# An antibody Fv against arabinose 5-phosphate isomerase KpsF

The starting design was an antibody Fv whose VH and VL loops both rested on arabinose 5-phosphate isomerase KpsF, mainly on its surface loops.

Target sequence: MIKSIMNSGVVTIKLEDTIKKALDIMNKKKINGTPVVNDERKLVGMLVKADIYRFLMEEGHYDTCPVDWVMTKKVITAKEDESIMEVAKRIRENDIIAIPIENKENKVIGIVSVEDLISYFIEKYQD

Starting design: VH: QVQLVQSGAEVKKPGASVKVSCKASGYTFTDYDIHWVRQAPGQGLEWMGYIFPDTGFAKYNEKFKGKATMTSDTSASTAYMELSSLRSDDTAVYYCARDARPKPTLVYWGQGTTVTVSS VL: DIVMTQSPSTLSASVGDRVTITCKASQSVIIAVAWYQQKPGKAPKLLISDAKKLQSGVPSRFSGSGSGTEFTLTISSLQPDDFATYFCQQVLKMTYTFGQGTKLEIK

Predicted structure:
């Protein structure tokens, strides 16, 4: 099940946070993407560094702008009880680098990255 | 071309409710926020909030929390705004508008729906 | 909320005049200001985004300037079609507040 390999200490941000704050957090935690949540930890978006950098390359765009302007609102997610293979296929089919994991109440409880999946498959096929 | 077409004028009594519709065409309805703006007679524009139709997530101007409810029907490409417990000072023209992703600048506007609350 | 204060509230001018409408924000909004034109009985029309970026199809006699807390809309040579009410709006921070409007009337 995907919950057995997910990062459950997931860092989240809010839509009204600045891009600068989000980027500082992602750099400090050495992550390339993070869920955007409301006060109830329900998912409202997904923010990745690549989108931030593309946004900042355009004239009139600053790191003091809100996360809401840059985040992906149509977020591809998985439930905690889905199979690892199903989630891996979903990541690959949608060309994403990480997927938020939700519980039954649509609260973010974890995240799975491509790196996490690679580590799992390497360990599985050792020996 | 992008077009927003709103429902017709409404006359209501105090205490009633009203639901204004905003039918979108010419773009992918689930890709953009729909904002609602009101204009009382002879007054300026007042931002009420937005809805993201794909998820149904709505963000409200605090002044209208409890008064306004924003919903959408993605199969009909239609956004709705319902006003409850109407009072005479809810008399206004109500506009829907689509923003410019990624910024909340209001590019395309509906024609407006006049809501009149009188006894 | 960020308060947007427009001046003047009413402006009388003649065809061919240069007019300037100002908008002050109660705190910095960087360049996140839009300008709208509204004619009686019609929906607002976007003229300018990002303080100075002219929207497609808007005549070049319209221009915007400013940053931080002070913004201006200028019409370099008024035409008969320009007599309307004008609104600024800050779009940086929710609530996305409008100015109270400036009514531009024929002298």
């Amino acid at each position: 099940m995907i919950k057995s390999i997910m990062n459950s200490g997931v860092v989240t941000i809010k839509l009204e946070d600045t891009i600068k704050k989000a980027l500082d957090i992602m750099n400090k935690k050495k992550i390339n993407g993070t869920p955007v949540v409301n006060d109830e930890r329900k998912l409202v978006g997904m923010l990745v560094k690549a989108d931030i950098y593309r946004f900042l390359m355009e004239e009139g765009h600053y790191d003091t702008c809100p996360v809401d302007w840059v985040m992906t609102k149509k977020v591809i997610t998985a439930k905690e009880d889905e199979s690892i293979m199903e989630v891996a296929k979903r990541i690959r089919e949608n060309d994403i680098i990480a997927i938020p994991i939700e519980n039954k109440e649509n609260k973010v409880i974890g995240i799975v990255s491509v790196e996490d999946l690679i580590s799992y498959f390497i360990e599985k096929y050792q020996d | 071309q992008v077009q927003l077409v709103q429902s017709g004028a409404e006359v209501k009594k105090p205490g009633a409710s009203v639901k204004v519709s905003c039918k979108a065409s010419g773009y992918t309805f689930t890709d953009y926020d729909i904002h609602w703006v009101r204009q009382a007679p002879g007054q300026g524009l007042e931002w009420m909030g937005y809805i993201f139709p794909d998820t149904g997530f709505a963000k409200y101007n605090e002044k209208f929390k409890g008064k306004a409810t924003m919903t959408s029907d993605t199969s009909a490409s239609t956004a709705y705004m319902e006003l409850s417990s109407l009072r005479s000072d809810d008399t206004a023209v109500y506009y829907c508008a689509r923003d410019a992703r990624p910024k909340p600048t209001l590019v395309y506007w509906g024609q407006g729906t006049t809501v009149t609350v009188s006894s | 909320d960020i308060v947007m204060t427009q001046s003047p509230s009413t402006l009388s001018a003649s065809v061919g005049d240069r007019v300037t409408i100002t908008c002050k924000a109660s705190q910095s909004v960087i360049i996140a200001v839009a300008w709208y034109q509204q004619k009686p009985g019609k929906a607002p029309k976007l003229l300018i985004s990002d303080a100075k970026k002219l929207q497609s199809g808007v005549p070049s006699r319209f221009s915007g300037s400013g940053s931080g807390t002070e913004f201006t809309l200028t019409i370099s040579s008024l035409q008969p079609d320009d007599f309307a009410t004008y609104f600024c709006q800050q779009v940086l921070k929710m609530t996305y507040t409008f100015g109270q409007g400036t009514k531009l009337e024929i002298k």

All structures and binding effects described here were predicted by computation, and none was measured in a laboratory. Binder residues are marked VH or VL and numbered sequentially along each chain, without an antibody numbering scheme.

On the polar side of the interface, VH D31 and VH D33 formed salt bridges with target K74 and K73, respectively, and VH F52 lay against both lysines. VH T30 hydrogen-bonded to target K74 and VH Y50 to target D68, while VH F57 covered target L15 and V44.

VH P102, VH K103, VH P104 and VL L92 gathered around target W69, with VH K103 also hydrogen-bonding to target H61. VL I30 met target Y62, and VL I31 met target G60. Each mutant was built on and compared with the working design, meaning the best one so far.

## CDR-H3 and target W69

The first mutant, VH P104L + VL I31L, was predicted to bind far more weakly. The proline had rested on target W69 and the isoleucine on target G60, but the mutant could not be placed reliably on the target, so its contacts were unknown. This pair alone could not show which substitution was responsible.

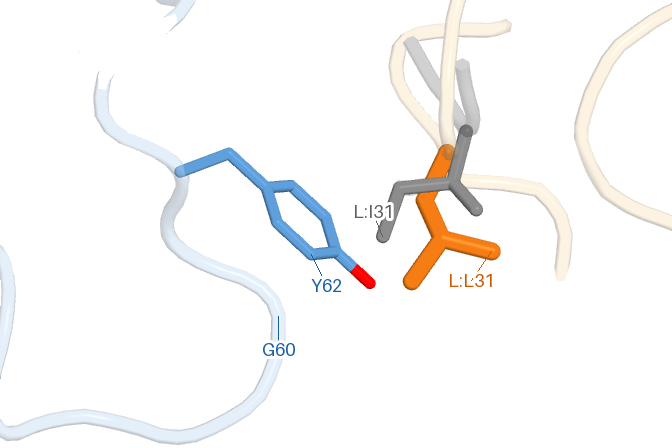
VL I31L is shown near target G60 and Y62, with the old side chain in gray, the new one in orange and target residues in blue. Here and below, any dashes link polar atoms that lie close in one sampled model; a bond that most other predictions lack is treated as absent in the text.

With VH P104A alone, the modelled interaction also became much weaker, and again no dependable binding geometry emerged. Proline both restrains a loop and offers a nonpolar ring to a tryptophan face. Alanine probably gave up these advantages without supplying another.

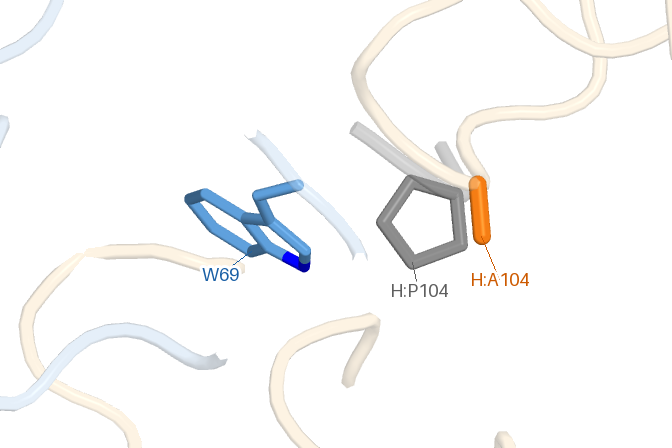
VH P104A is shown beside target W69.

VH P104K left predicted affinity about the same. In place of the proline's contact with target W69, the lysine formed a salt bridge with target D68, though it also approached the positive charge of target K73. The new attraction may have offset the repulsion and lost packing. Proline was therefore replaceable, but it stayed in the working design.

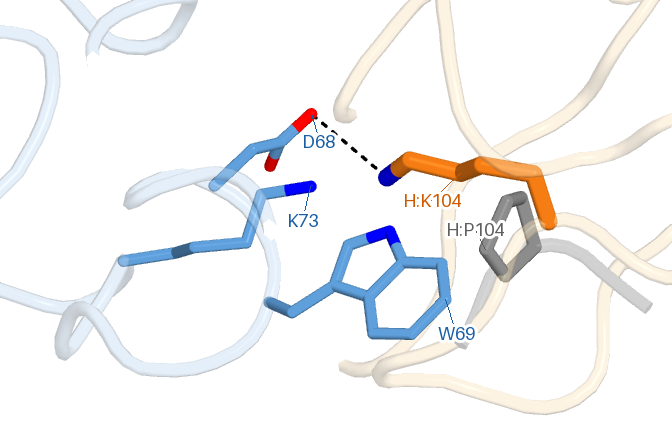
VH P104K is shown with target D68, W69 and K73.

For VH P102I, predicted affinity decreased sharply. This proline had also leaned on target W69, and the mutant's placement was too uncertain to interpret. A β-branched residue may have suited the loop's shape poorly.

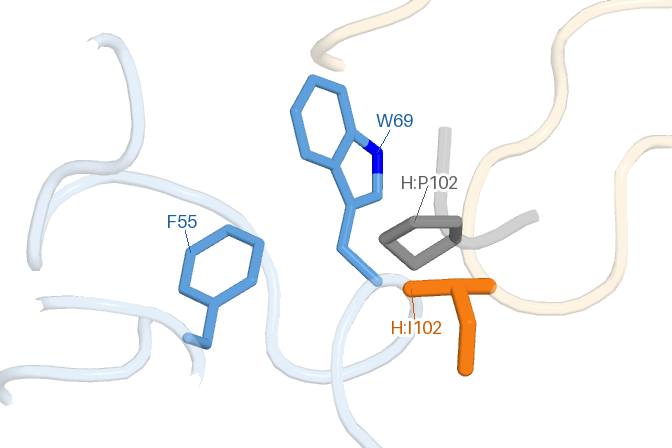
VH P102I is shown near target F55 and W69.

## CDR-H2 and the target lysines

VH D54G made the modelled interaction much stronger and entered the working design. The aspartate had lain against target K74 without forming a salt bridge, whereas glycine hardly reached it. The contacts did not explain the gain. Glycine may have eased the loop's backbone geometry or removed the cost of partly burying a carboxylate.

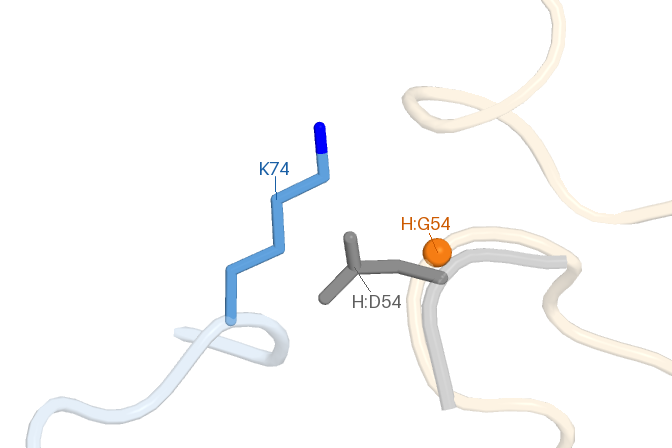
VH D54G is shown beside target K74.

The VH F52Y mutant was expected to be a weaker binder, so phenylalanine stayed. Either ring lay along target K73 and K74, leaving no clear explanation in the contacts. Lysine stems offer a nonpolar surface, where an added hydroxyl might lose water without finding a partner.

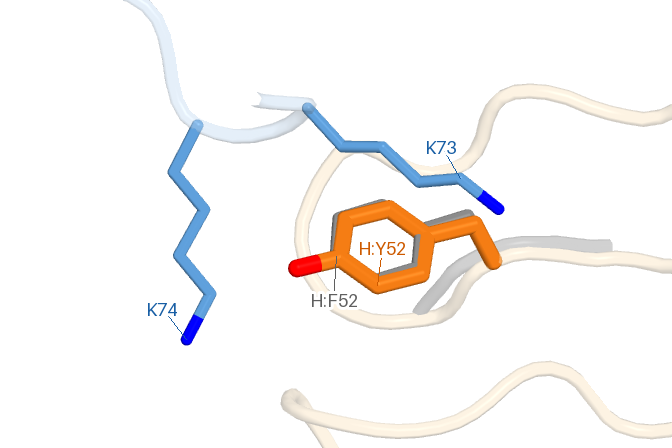
VH F52Y is shown with target K73 and K74.

## The VL loops and the target's aromatic patch

With VL L92Y, the modelled interface deteriorated greatly, and leucine was retained. In the working design, the leucine only grazed target Y62, T64, C65, P66 and W69. Tyrosine pressed against target Y62 and T64 and hydrogen-bonded to the latter. However, VL I31 lost the contact it had by then made with target Y62, and VH D33 came near the like charge of target D68. The larger ring probably gained its contacts at the expense of the surrounding fit.

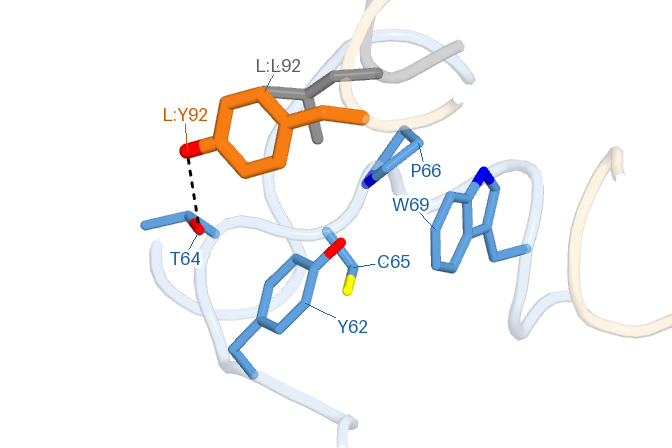
VL L92Y is shown among target Y62, T64, C65, P66 and W69.

VL A32H increased predicted affinity and was carried forward. Alanine had scarcely reached target Y62 and W69, while histidine lay against both. Its flat ring plausibly filled space beside these aromatic residues that a methyl group had left open.

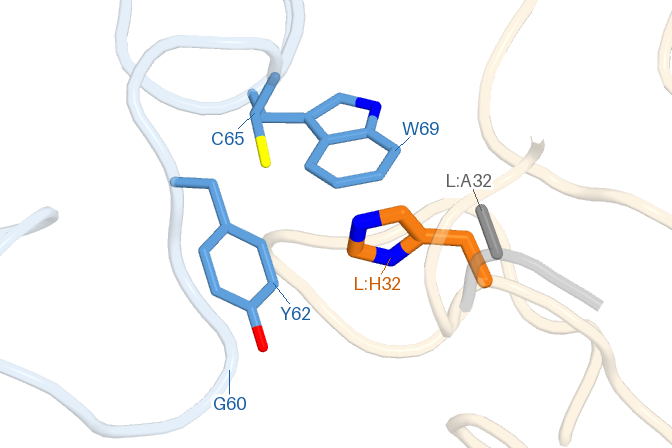
VL A32H is shown with target G60, Y62, C65 and W69.

Next, VL H32F + VL V91F was predicted to bind more tightly, and both substitutions joined the working design. VL F32 kept the contacts with target Y62 and W69 and added target C65. VL F91 settled against target W69, which valine had only brushed. Elsewhere, VH K103 shifted its hydrogen bond from the backbone of target G60 to target H61, and VH P102 lost a contact with target F55. Fuller nonpolar coverage of the patch was a likely cause, although this mutant could not divide the credit between its substitutions.

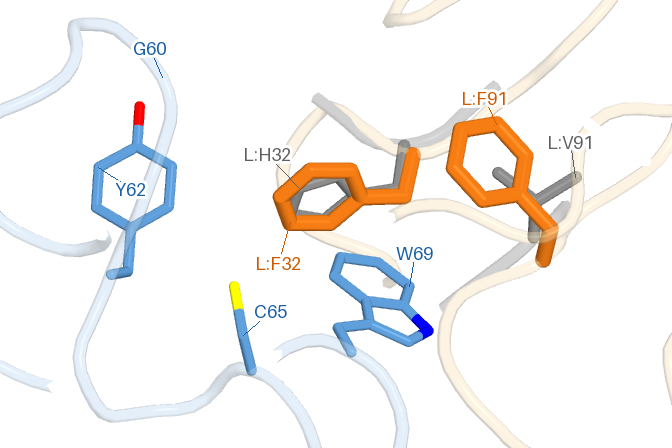
VL H32F + VL V91F is shown with target G60, Y62, C65 and W69.

After VL K93R, the modelled interaction was essentially unchanged. Lysine had no persistent target contact, while arginine hydrogen-bonded to the backbone of target T64. Such a bond competes with water, which may explain why it brought no clear benefit. The working design kept lysine.

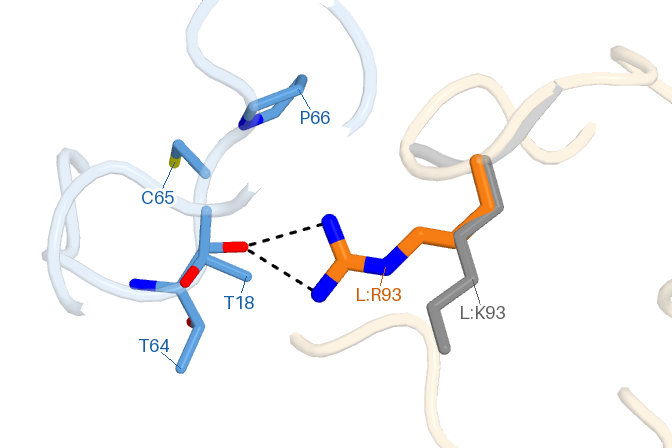
VL K93R is shown near target T18, T64, C65 and P66.

VL F91R weakened the modelled interaction and was set aside. Phenylalanine had made good contact with target W69, but arginine made very little. Although arginine can stack on tryptophan, here it apparently failed to replace the aromatic ring.

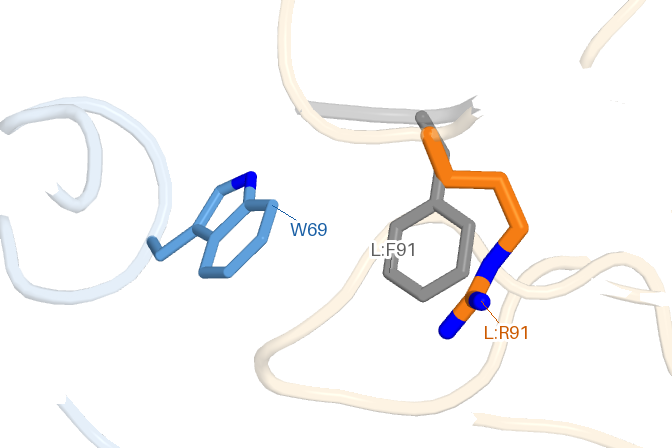
VL F91R is shown beside target W69.

## Loop positions facing target Y62, W69 and K74

Predicted affinity decreased with VH P104G + VL I31L, and neither substitution was kept. Glycine lost most of the proline's contact with target W69, whereas leucine rested on target Y62 as isoleucine had. Lost packing and a looser CDR-H3 would fit the earlier alanine result, but VL I31L was never examined alone and could have contributed.

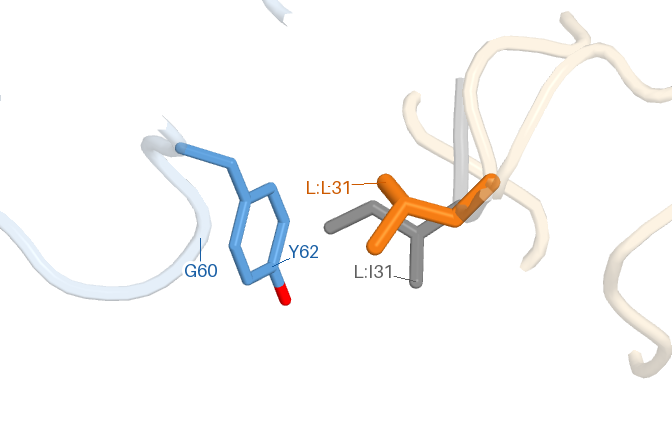
VL I31L is shown near target G60 and Y62.

VH G54I was predicted to bind more weakly, so glycine remained. Isoleucine, like glycine, only skimmed target K74, but VH T30 lost its hydrogen bond to that lysine and VH F52 lost its packing against it. Together with the aspartate result, this suggested that the loop worked better without a side chain here, perhaps because its neighbours could then settle more favorably.

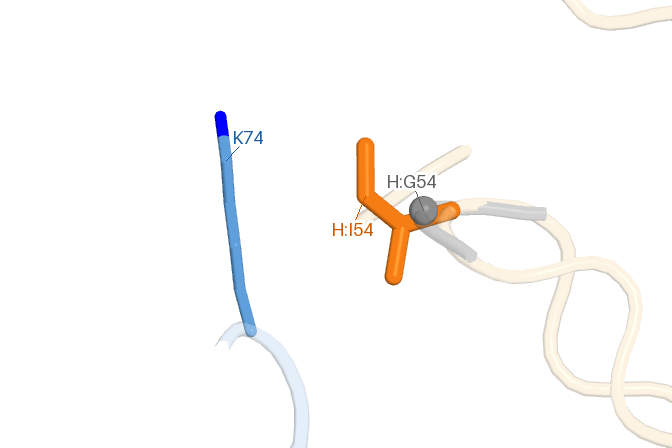
VH G54I is shown beside target K74.

With VL F32L, the modelled interface deteriorated severely, and phenylalanine was retained. Leucine still met target Y62 and W69 but no longer target C65. VH K103 moved its hydrogen bond from target H61 back to the backbone of target G60. Added contacts of VH K59 with target L15 and VH P102 with target F55 did not compensate. Alongside the alanine and histidine variants, this suggested that a flat ring mattered beyond simple hydrophobicity.

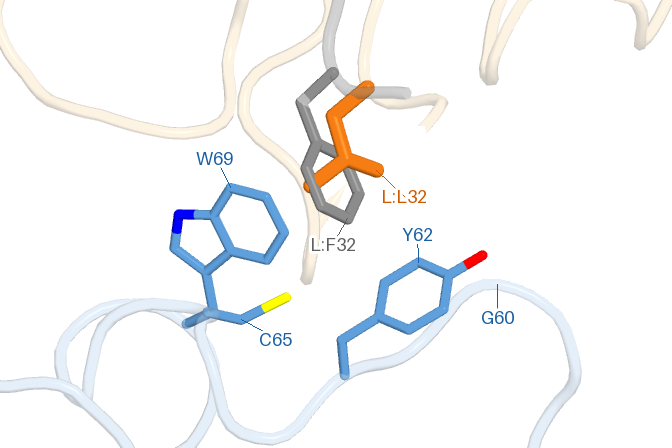
VL F32L is shown with target G60, Y62, C65 and W69.

The VL F91Y mutant was expected to bind about as well as the working design, which stayed unchanged. Tyrosine preserved the contact with target W69, and VH K103 gained a hydrogen bond to the backbone of target G60. Unlike VH position 52, this site appeared to tolerate a hydroxyl on its ring.

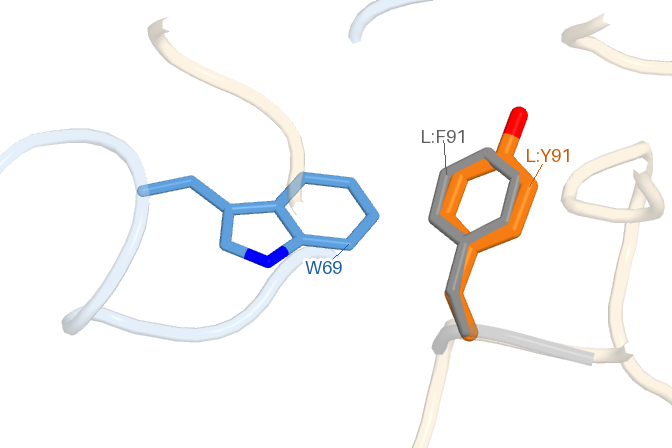
VL F91Y is shown beside target W69.

## The whole interface

The best design overall carried VH D54G + VL A32F + VL V91F and was predicted to bind far more tightly than the start. Its interface was modelled with confidence, retained the original polar contacts and included VL M94 against target L15.

Final design: VH: QVQLVQSGAEVKKPGASVKVSCKASGYTFTDYDIHWVRQAPGQGLEWMGYIFPGTGFAKYNEKFKGKATMTSDTSASTAYMELSSLRSDDTAVYYCARDARPKPTLVYWGQGTTVTVSS VL: DIVMTQSPSTLSASVGDRVTITCKASQSVIIFVAWYQQKPGKAPKLLISDAKKLQSGVPSRFSGSGSGTEFTLTISSLQPDDFATYFCQQFLKMTYTFGQGTKLEIK

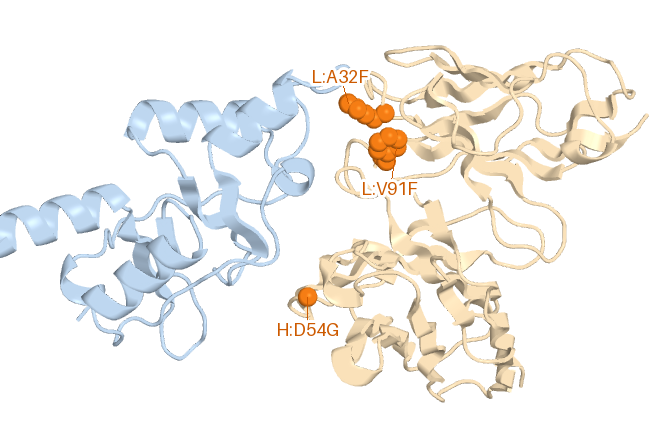
The final complex is shown with the target in pale blue, the binder in pale orange and the side chains that differ from the start as orange spheres.

The predictions favored rings against target Y62, C65 and W69: phenylalanine at VL 32, phenylalanine or tyrosine at VL 91, and prolines at VH 102 and VH 104. Lysine, reaching target D68, was a comparable alternative at VH 104. Around target K73 and K74, they favored phenylalanine at VH 52 and glycine at VH 54. VH T30, VH D31, VH D33, VH Y50 and VH K103 supplied polar contacts, and VH F57 and VL I30 nonpolar ones, though none of these was varied.

The predictions disfavored alanine at VH 104, isoleucine at VH 102, aspartate or isoleucine at VH 54, tyrosine at VH 52 or VL 92, leucine at VL 32 and arginine at VL 91. Overall, they favored filling the space beside the target's aromatic residues while preserving the contacts around its lysines.